The target was a DRBM domain-containing protein from Amniota, possibly a single domain of it: MVAASPGKTPISLLQEYGTRLGRTPGYDLLKAEGQAHQPNFTFRVTLGDISCTGQGPSKKAAKHKAAEVALRLLRGGGAMLEPLEQRWGLGGH

The starting antibody Fv, numbered sequentially along each chain, was: VH: QITLKESGPTLVKPTQTLTLTCTFSGFSLNTRNNGVSWIRQPPGKALEWLASISYTDRKRNNPSLKSRLTVTKDTSKNQVVLTMTNMDPVDTATYYCARAQQYGGSITLFGIWGQGTLVTVSS VL: DIQMTQSPSSLSTSVGDRVTITCRASQDIRYNLAWYQQKPGKAPKLLIYAADVLESGVASRFSGSGSGTDFTFTISSLQPEDVATYFCQQDRSFPLTFGQGTKLEIK

Computed backbone of the complex, before any changes:
């Protein structure tokens, strides 16, 4: 997880990262399903090369989950053939 | 619709070289954030990652197989070729190719797989 | 190399039961953990990535949790079509490695 900044949501943090890259995260509702008392929403977030999804019982929760997953992928590192930070300049300076 | 299919011999003799072709559609290896990987599974055993190749022709091979593996691509034909030298009966397995999906720049998760092809290595 | 160890190696239970499978990494892999389902004679299917994110088109009865070294895969209510072998995969570092699998059967 990205180190927590007090008072900031995953959506807000992802917007800040996008601003440094000259890009804006895009959110798309992919699916709304389930019964009214147990709804399940699926959102996709896109930012440059990142495309991932999140689910939740409300549109807001699904968006937050999608943004959180994107932040894990941006900050978490992992095995990579093509390093993302070199291609995007995510480190800045 | 993304699909992949493995083709090549189903029976090889020990010491021979195996050549398998992965033919795919619905994506291109010259498009950003795409990769193809080879994974094998001996009958009744665990999956073993073999090799990956990316849209910029970056490659990684499983070090446990040393220099036995070569992976190449032909982007114009939507094909990736695996060559594996000095085959041995322990290499008998189902061989899969898979599209390595990009989740934040990683080409290391296998969302779409071919059906697999069983390669038997015996005298 | 990062070793992935699953428990149990096999499990037999009834339709409707909750199923829990665990996966332990030999070192910290943060959230870099995926779960796959493989039905007999078929290619694996990606169910979960990033430890707890459902892949598109996957039923909501499947879930994942955990981070670091200890991870859990859950089927909230087992269905007949869930008979399969389940395994985890780490993508923290090369070589990419898989758990040995958990064979799930119905009593």
């Amino acid at each position: 997880m990205v180190a927590a900044s007090p008072g900031k949501t995953p959506i807000s943090l992802l917007q800040e990262y996008g601003t440094r890259l000259g890009r804006t995260p895009g959110y798309d509702l992919l699916k709304a399903e389930g019964q009214a008392h147990q709804p399940n929403f699926t959102f996709r977030v896109t930012l440059g090369d990142i495309s991932c999804t999140g689910q939740g019982p409300s549109k807001k929760a699904a968006k937050h989950k999608a943004a959180e997953v994107a932040l894990r992928l941006l900050r978490g590192g992992g095995a990579m053939l093509e390093p993302l930070e070199q291609r995007w300049g995510l480190g800045g300076h | 619709q993304i699909t992949l299919k493995e083709s090549g011999p189903t029976l090889v003799k020990p010491t021979q070289t195996l050549t398998l072709t992965c033919t795919f559609s619905g994506f291109s290896l010259n498009t950003r954030n795409n990769g193809v990987s080879w994974i094998r599974q001996p009958p009744g055993k665990a999956l073993e990652w073999l090799a990956s190749i990316s849209y910029t022709d970056r490659k990684r091979n499983n070090p446990s197989l040393k220099s036995r593996l070569t992976v190449t691509k032909d982007t114009s034909k939507n094909q990736v070729v695996l060559t594996m030298t000095n085959m041995d009966p322990v290499d008998t397995a189902t061989y899969y190719c898979a599209r390595a999906q990009q989740y934040g720049g990683s080409i290391t998760l296998f969302g779409i797989w071919g059906q697999g092809t069983l390669v038997t290595v015996s005298s | 190399d990062i070793q992935m160890t699953q428990s149990p190696s096999s499990l037999s239970t009834s339709v409707g039961d909750r199923v829990t499978i665990t996966c332990r990494a030999s070192q910290d892999i943060r959230y870099n953990l995926a779960w796959y389902q493989q039905k007999p004679g078929k290619a694996p299917k990606l169910l979960i990535y990033a430890a707890d994110v459902l892949e598109s088109g996957v039923a909501s009865r499947f879930s994942g949790s955990g981070s670091g070294t200890d991870f859990t895969f859950t089927i909230s209510s087992l269905q007949p079509e869930d008979v399969a072998t389940y395994f985890c995969q780490q993508d923290r570092s090369f070589p990419l490695t898989f758990g040995q699998g958990t064979k799930l059967e119905i009593k």

All structures, and every rise or fall in binding, were computed predictions that no measurement checked.

The first candidate, heavy-chain N33→H, left predicted affinity about the same. In CDR-H1, the asparagine had hydrogen-bonded to target D49. Histidine still rested against that residue but made no such bond, suggesting that the bond contributed little.

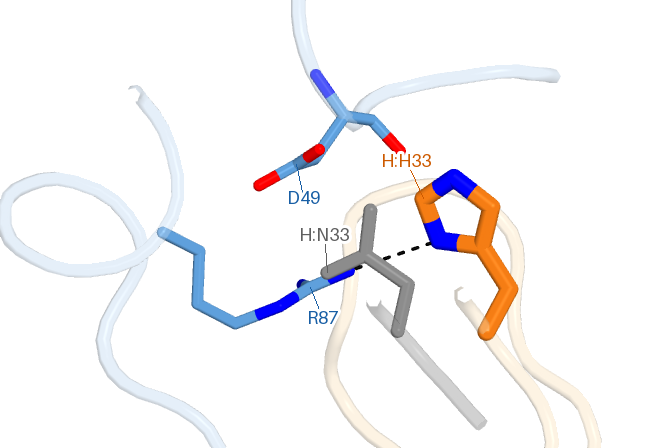
Heavy-chain N33→H is shown with target D49 and R87, the old side chain in gray, the new in orange and the target residues in blue. In every panel, a dashed line is a polar contact in that particular model; the text counts only contacts that most of the models share.

Heavy-chain T56→K and R58→K, together with light-chain R92→Y, made no appreciable difference to predicted affinity. The CDR-H2 swaps removed a hydrogen bond and a salt bridge to target E82, leaving the lysines against target E82 and L81, respectively. Positive charge alone evidently did not ensure pairing. In CDR-L3, tyrosine lost the arginine's bond to target G76 but kept the backbone bond to target A79.

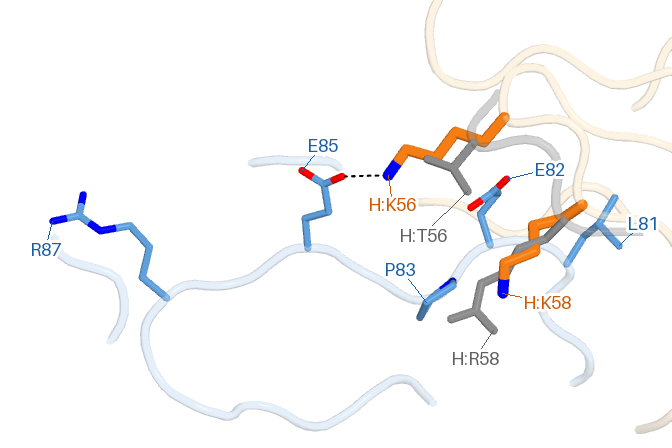
Heavy-chain T56→K and R58→K appear with target L81, E82 and P83.

Predicted affinity held steady with heavy-chain G104→Q and light-chain S93→D. The CDR-H3 glycine had only grazed target I50 and L73, whereas glutamine reached target L74 and L84, and neighboring heavy-chain Y103 settled against target I50. The extra contact brought no net benefit. Light-chain position 93 stayed at the fringe of target A79.

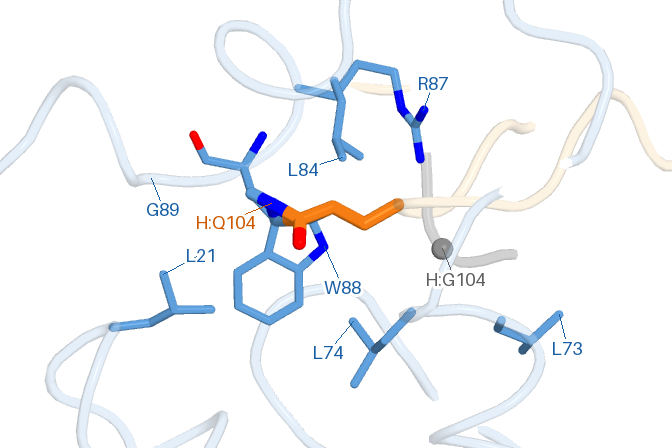
Heavy-chain G104→Q is drawn near target L73, L74 and L84, with the old binder overlaid on the new pose.

Pairing heavy-chain G104→T with light-chain Y49→F decreased predicted affinity. The framework tyrosine had made only glancing contact with target C52, T53 and V69. The new complex could not be modelled reliably, so no contacts explained the loss. A branched threonine may have strained CDR-H3 where glutamine had not, although the missing tyrosine hydroxyl could also have mattered.

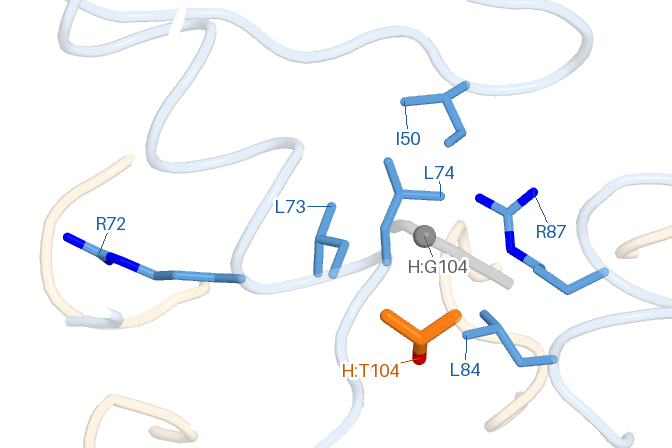
Heavy-chain G104→T is shown with target I50, L73 and L74.

Heavy-chain K59→S with light-chain L54→K and F94→P also lowered predicted affinity. The first two positions had merely brushed target L81 and Q55, but the CDR-L3 phenylalanine had covered target A79, M80 and L81. Replacing that ring with a backbone-constraining proline was a plausible cause, though the binding geometry was uncertain and the swaps were not separated.

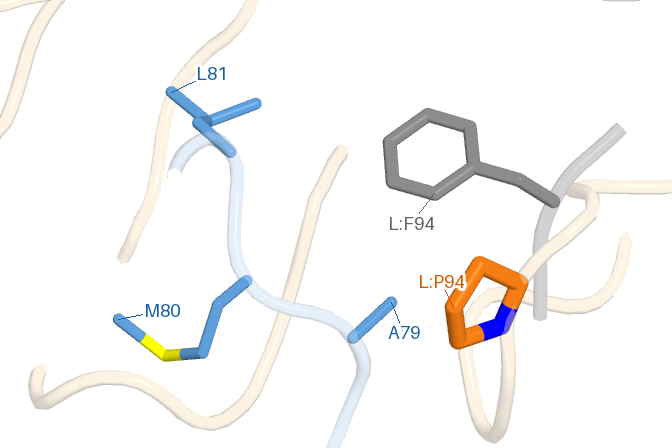
Light-chain F94→P appears beside target A79, M80 and L81.

The next candidate combined heavy-chain N33→R and S54→F with light-chain D91→S, and predicted affinity hardly moved. Arginine touched target D49 without retaining the hydrogen bond. Phenylalanine kept contact with target L81 but lost the serine's bond to target E82, while heavy-chain Y103 gained contact with target I50. Light-chain position 91 still held target A79 through its backbone.

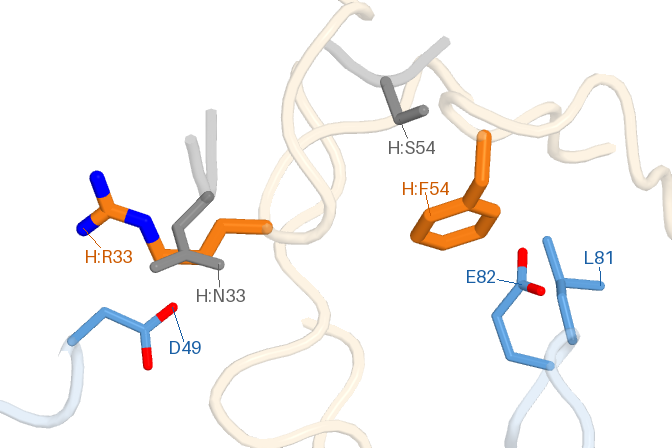
Heavy-chain N33→R and S54→F are drawn with target D49, L81 and E82.

Light-chain R30→K alone left predicted affinity essentially unchanged. The CDR-L1 arginine had leaned on target G76, and lysine found no lasting partner, so this contact appeared dispensable.

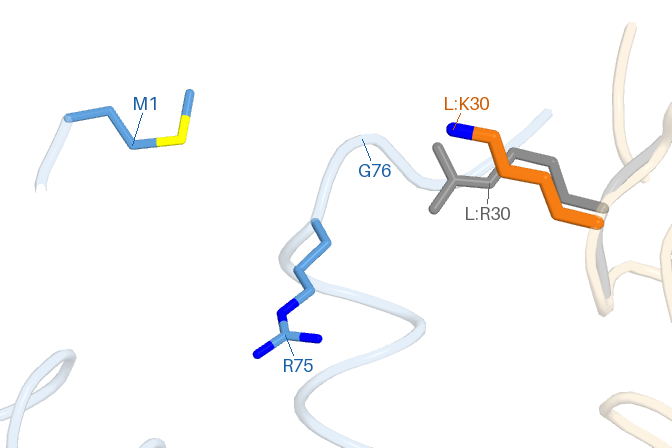
Light-chain R30→K is shown near target R75 and G76.

With heavy-chain S52→I and Y55→D plus light-chain V53→D, predicted affinity decreased. The serine had skimmed target L81, the tyrosine had lain against target E82, and the valine had met target V69. No dependable placement emerged for this candidate. One aspartate may have repelled target E82 and the other may have been costly to bury against hydrophobic target V69, but crowding by isoleucine was also possible.

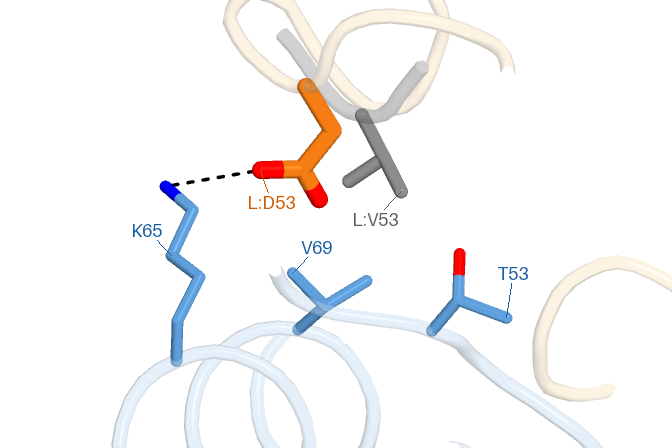
Light-chain V53→D appears with target T53, K65 and V69.

Heavy-chain S54→I and I107→V had little effect on predicted affinity. Both new side chains nestled against target L81, and heavy-chain R58 gained a hydrogen bond to its backbone. These additions may have balanced the loss of the serine's bond to target E82.

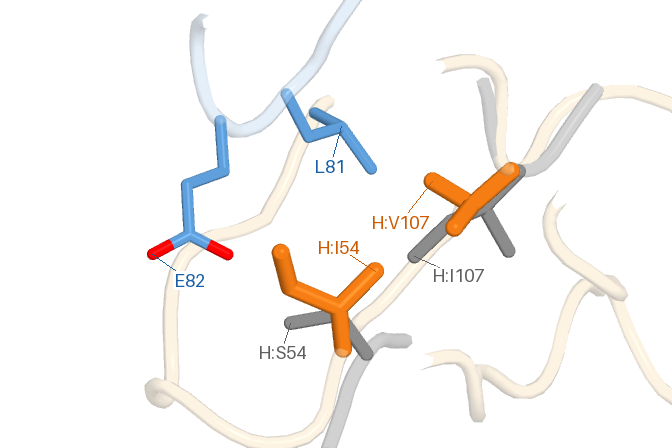
Heavy-chain S54→I and I107→V are shown beside target L81 and E82.

Reversing a charge with heavy-chain R32→E left predicted affinity about level. The salt bridge to target D49 disappeared, and glutamate made no stable contact in its place. The bridge was probably worth little, as is common when water competes for both partners.

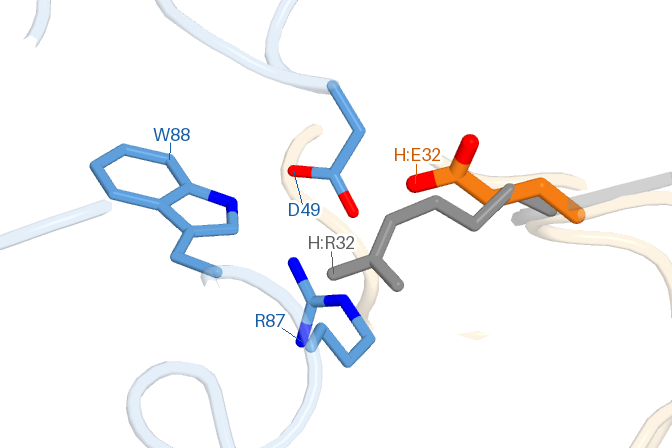
Heavy-chain R32→E is drawn with target D49, R87 and W88.

At the same position, heavy-chain R32→Y was likewise neutral for predicted affinity. Tyrosine replaced the salt bridge with a hydrogen bond to target D49 and lay against both that residue and target R87. Light-chain R30 also bonded to the backbone of target R75. Heavy-chain position 32 thus accepted positive, negative and aromatic side chains.

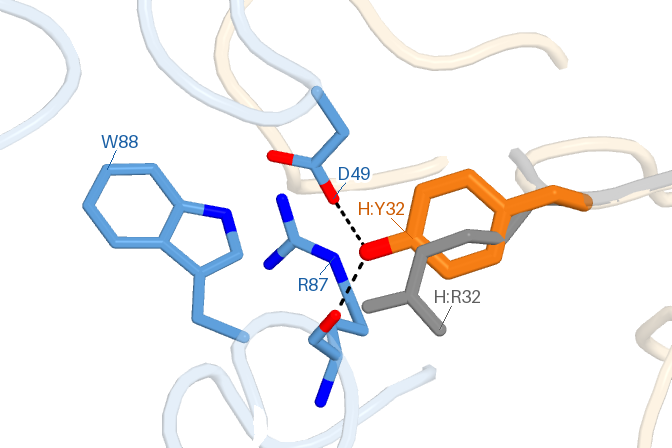
Heavy-chain R32→Y appears near target D49, R87 and W88.

Heavy-chain R32→N and Y55→K with light-chain F94→V produced no clear shift in predicted affinity. Asparagine exchanged the bridge to target D49 for contact with target R87, lysine bonded through its backbone to target E82, and valine scarcely reached target A79. Heavy-chain N33 lost its bond to target D49, and heavy-chain R58 its packing against target E82.

New hydrogen bonds may have compensated, linking the heavy-chain T56 backbone to target E82 and heavy-chain Q102 to the backbone of target L81 and E82. In this setting, the light-chain F94 ring was not essential.

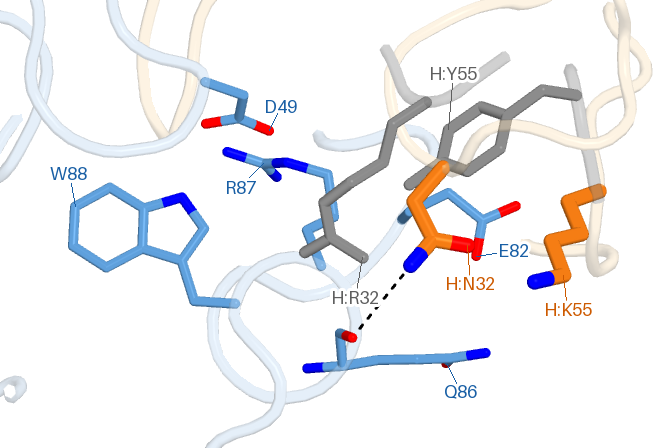
Heavy-chain R32→N and Y55→K are shown with target D49, E82 and R87.

Light-chain D91→T increased predicted affinity, and this candidate replaced the starting design as the template. Both residues made the same backbone hydrogen bond to target A79, so the contacts did not explain the gain. Removing a charge near the interface, or steadying CDR-L3 with a branched side chain, might have helped. The earlier serine had also removed the charge without a gain, though alongside other swaps.

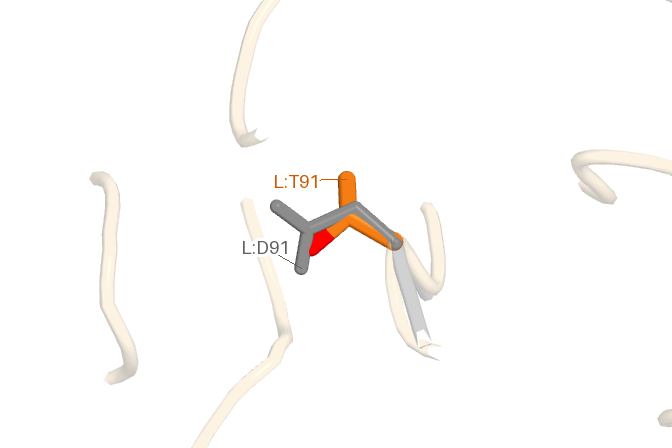
Light-chain D91→T is shown with no target residue near enough to draw.

On that template, heavy-chain Q102→I and light-chain V53→A raised predicted affinity, and both were carried forward. The glutamine had lacked a steady partner, while isoleucine lightly touched target L81 and E82. Alanine preserved the contact with target V69. Elsewhere, heavy-chain G105 gained a backbone bond to target L81, and heavy-chain R32 and Y103 packed against target D49 and I50, respectively. A better-seated CDR-H3 could have accounted for the increase, but neither swap could be credited alone.

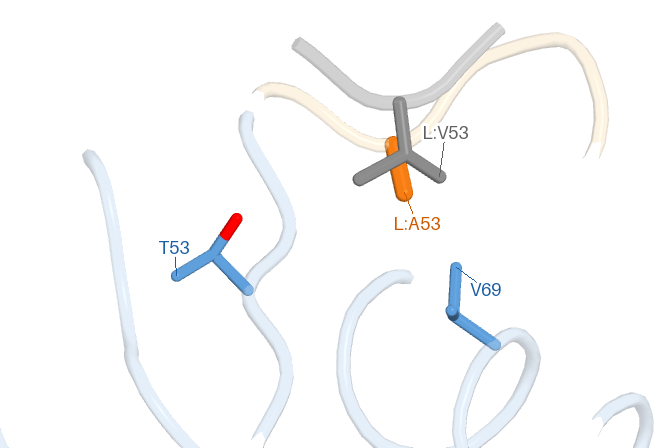
Light-chain V53→A appears beside target T53 and V69.

Heavy-chain S106→G with light-chain T91→S kept predicted affinity near the template's, and neither was retained. Glycine gave up the serine's hydrogen bond to the target G78 backbone and only skimmed target A79 through L81. Light-chain S91 kept the backbone bond to target A79. Possibly offsetting the loss, heavy-chain R58 formed a salt bridge with target E82 and light-chain R30 bonded to the target G77 backbone.

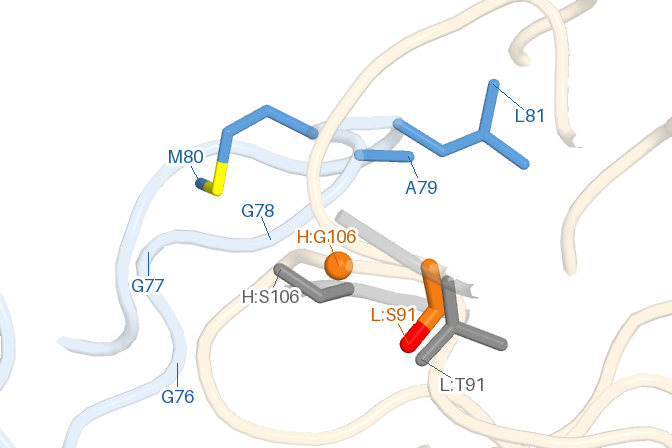
Heavy-chain S106→G and light-chain T91→S are drawn along target G76 through L81.

A candidate carrying heavy-chain R60→K and light-chain R30→H roughly matched the template in predicted affinity. Lysine lay against target L81 as arginine had, presumably using its similar aliphatic stem. Histidine found no stable partner, but the light-chain arginine had only brushed target G77, so there was probably little to lose.

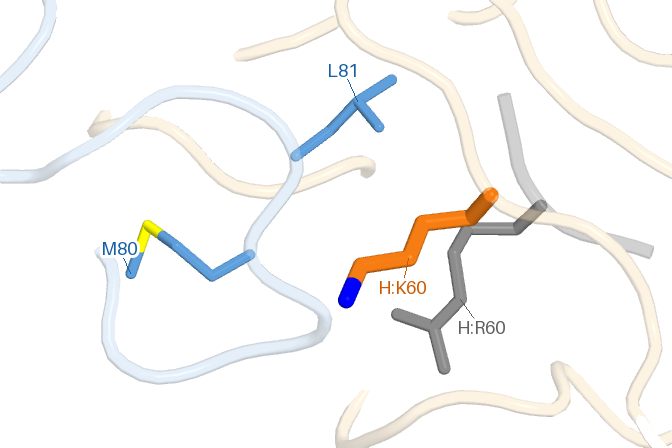
Heavy-chain R60→K is shown with target M80 and L81.

Heavy-chain R58→Y and S106→A left predicted affinity largely unmoved, so the template stood. Tyrosine added target E82 to the arginine's contacts with target L81 and P83, while heavy-chain T56 lost its packing against that glutamate. Alanine lacked the serine's hydrogen bond but fitted against target G78, A79 and M80. Light-chain N32 bonded to the target G76 backbone, and light-chain Y49 met target L73. Gains and losses apparently cancelled.

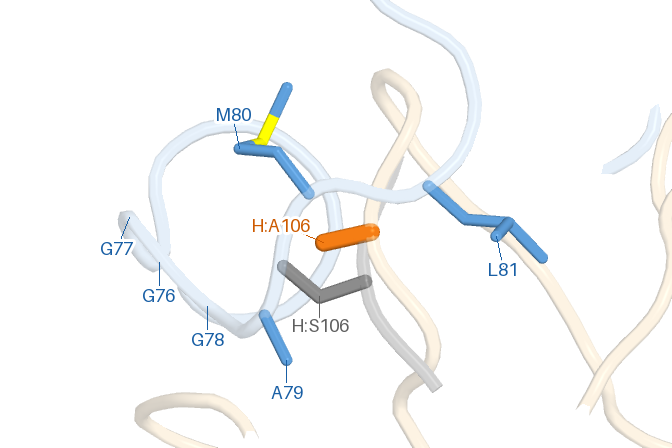
Heavy-chain S106→A appears alongside target G76 through L81.

With heavy-chain Y103→W and light-chain A50→V and A53→G, predicted affinity increased, and all three swaps were kept. The larger tryptophan ring retained target I50 and L73 and extended to target D49. Valine preserved the backbone bond to target R72 and added packing against it, whereas glycine almost lost touch with target V69.

Light-chain Y49 traded its packing against target C52 for V69, perhaps using the vacated space. Heavy-chain I102 settled against target E82, and heavy-chain S106 bonded to the target G77 backbone. Fuller coverage of the target's helix and nearby strand was a likely reason for the gain, though no swap was tested separately.

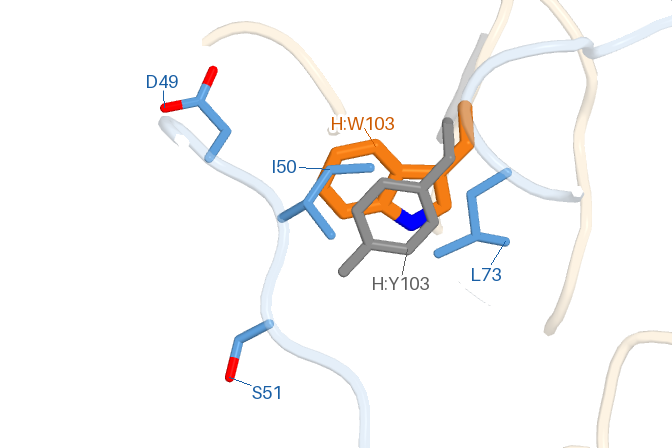
Heavy-chain Y103→W is drawn with target D49, I50 and L73.

This candidate was the best overall, with predicted affinity far above the starting design's. It carried heavy-chain Q102→I and Y103→W and light-chain A50→V, V53→G and D91→T, giving: VH: QITLKESGPTLVKPTQTLTLTCTFSGFSLNTRNNGVSWIRQPPGKALEWLASISYTDRKRNNPSLKSRLTVTKDTSKNQVVLTMTNMDPVDTATYYCARAQIWGGSITLFGIWGQGTLVTVSS VL: DIQMTQSPSSLSTSVGDRVTITCRASQDIRYNLAWYQQKPGKAPKLLIYVADGLESGVASRFSGSGSGTDFTFTISSLQPEDVATYFCQQTRSFPLTFGQGTKLEIK

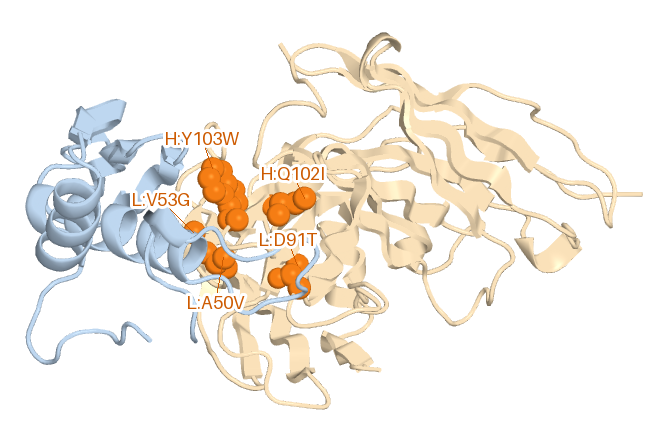
The whole final complex is shown with the target pale blue, the binder pale orange and the side chains that differ from the start as orange spheres.

The predictions favored a binder that held the target's G77 to E82 loop while covering the adjacent helix. Backbone bonds from heavy-chain G105 and I107 and light-chain T91 and R92 anchored the loop, with a small, uncharged side chain apparently preferred at light-chain 91. Heavy-chain CDR-H2 and I102, with light-chain F94, gathered around target L81 and E82. On the helix, the favored combination was a large aromatic at heavy-chain 103 spanning target I50 and L73, a compact hydrophobe at light-chain 50 against target R72, and a very small residue at light-chain 53. Acidic light-chain D52 paired with target K65 and R72, although it was never varied.

Swaps at heavy-chain 32 and 33 or light-chain 30 offered little predicted benefit. The likeliest things to avoid were aspartate facing target E82 or V69, a branched residue at heavy-chain 104 and proline at light-chain 94, bearing in mind that each was seen only alongside other swaps.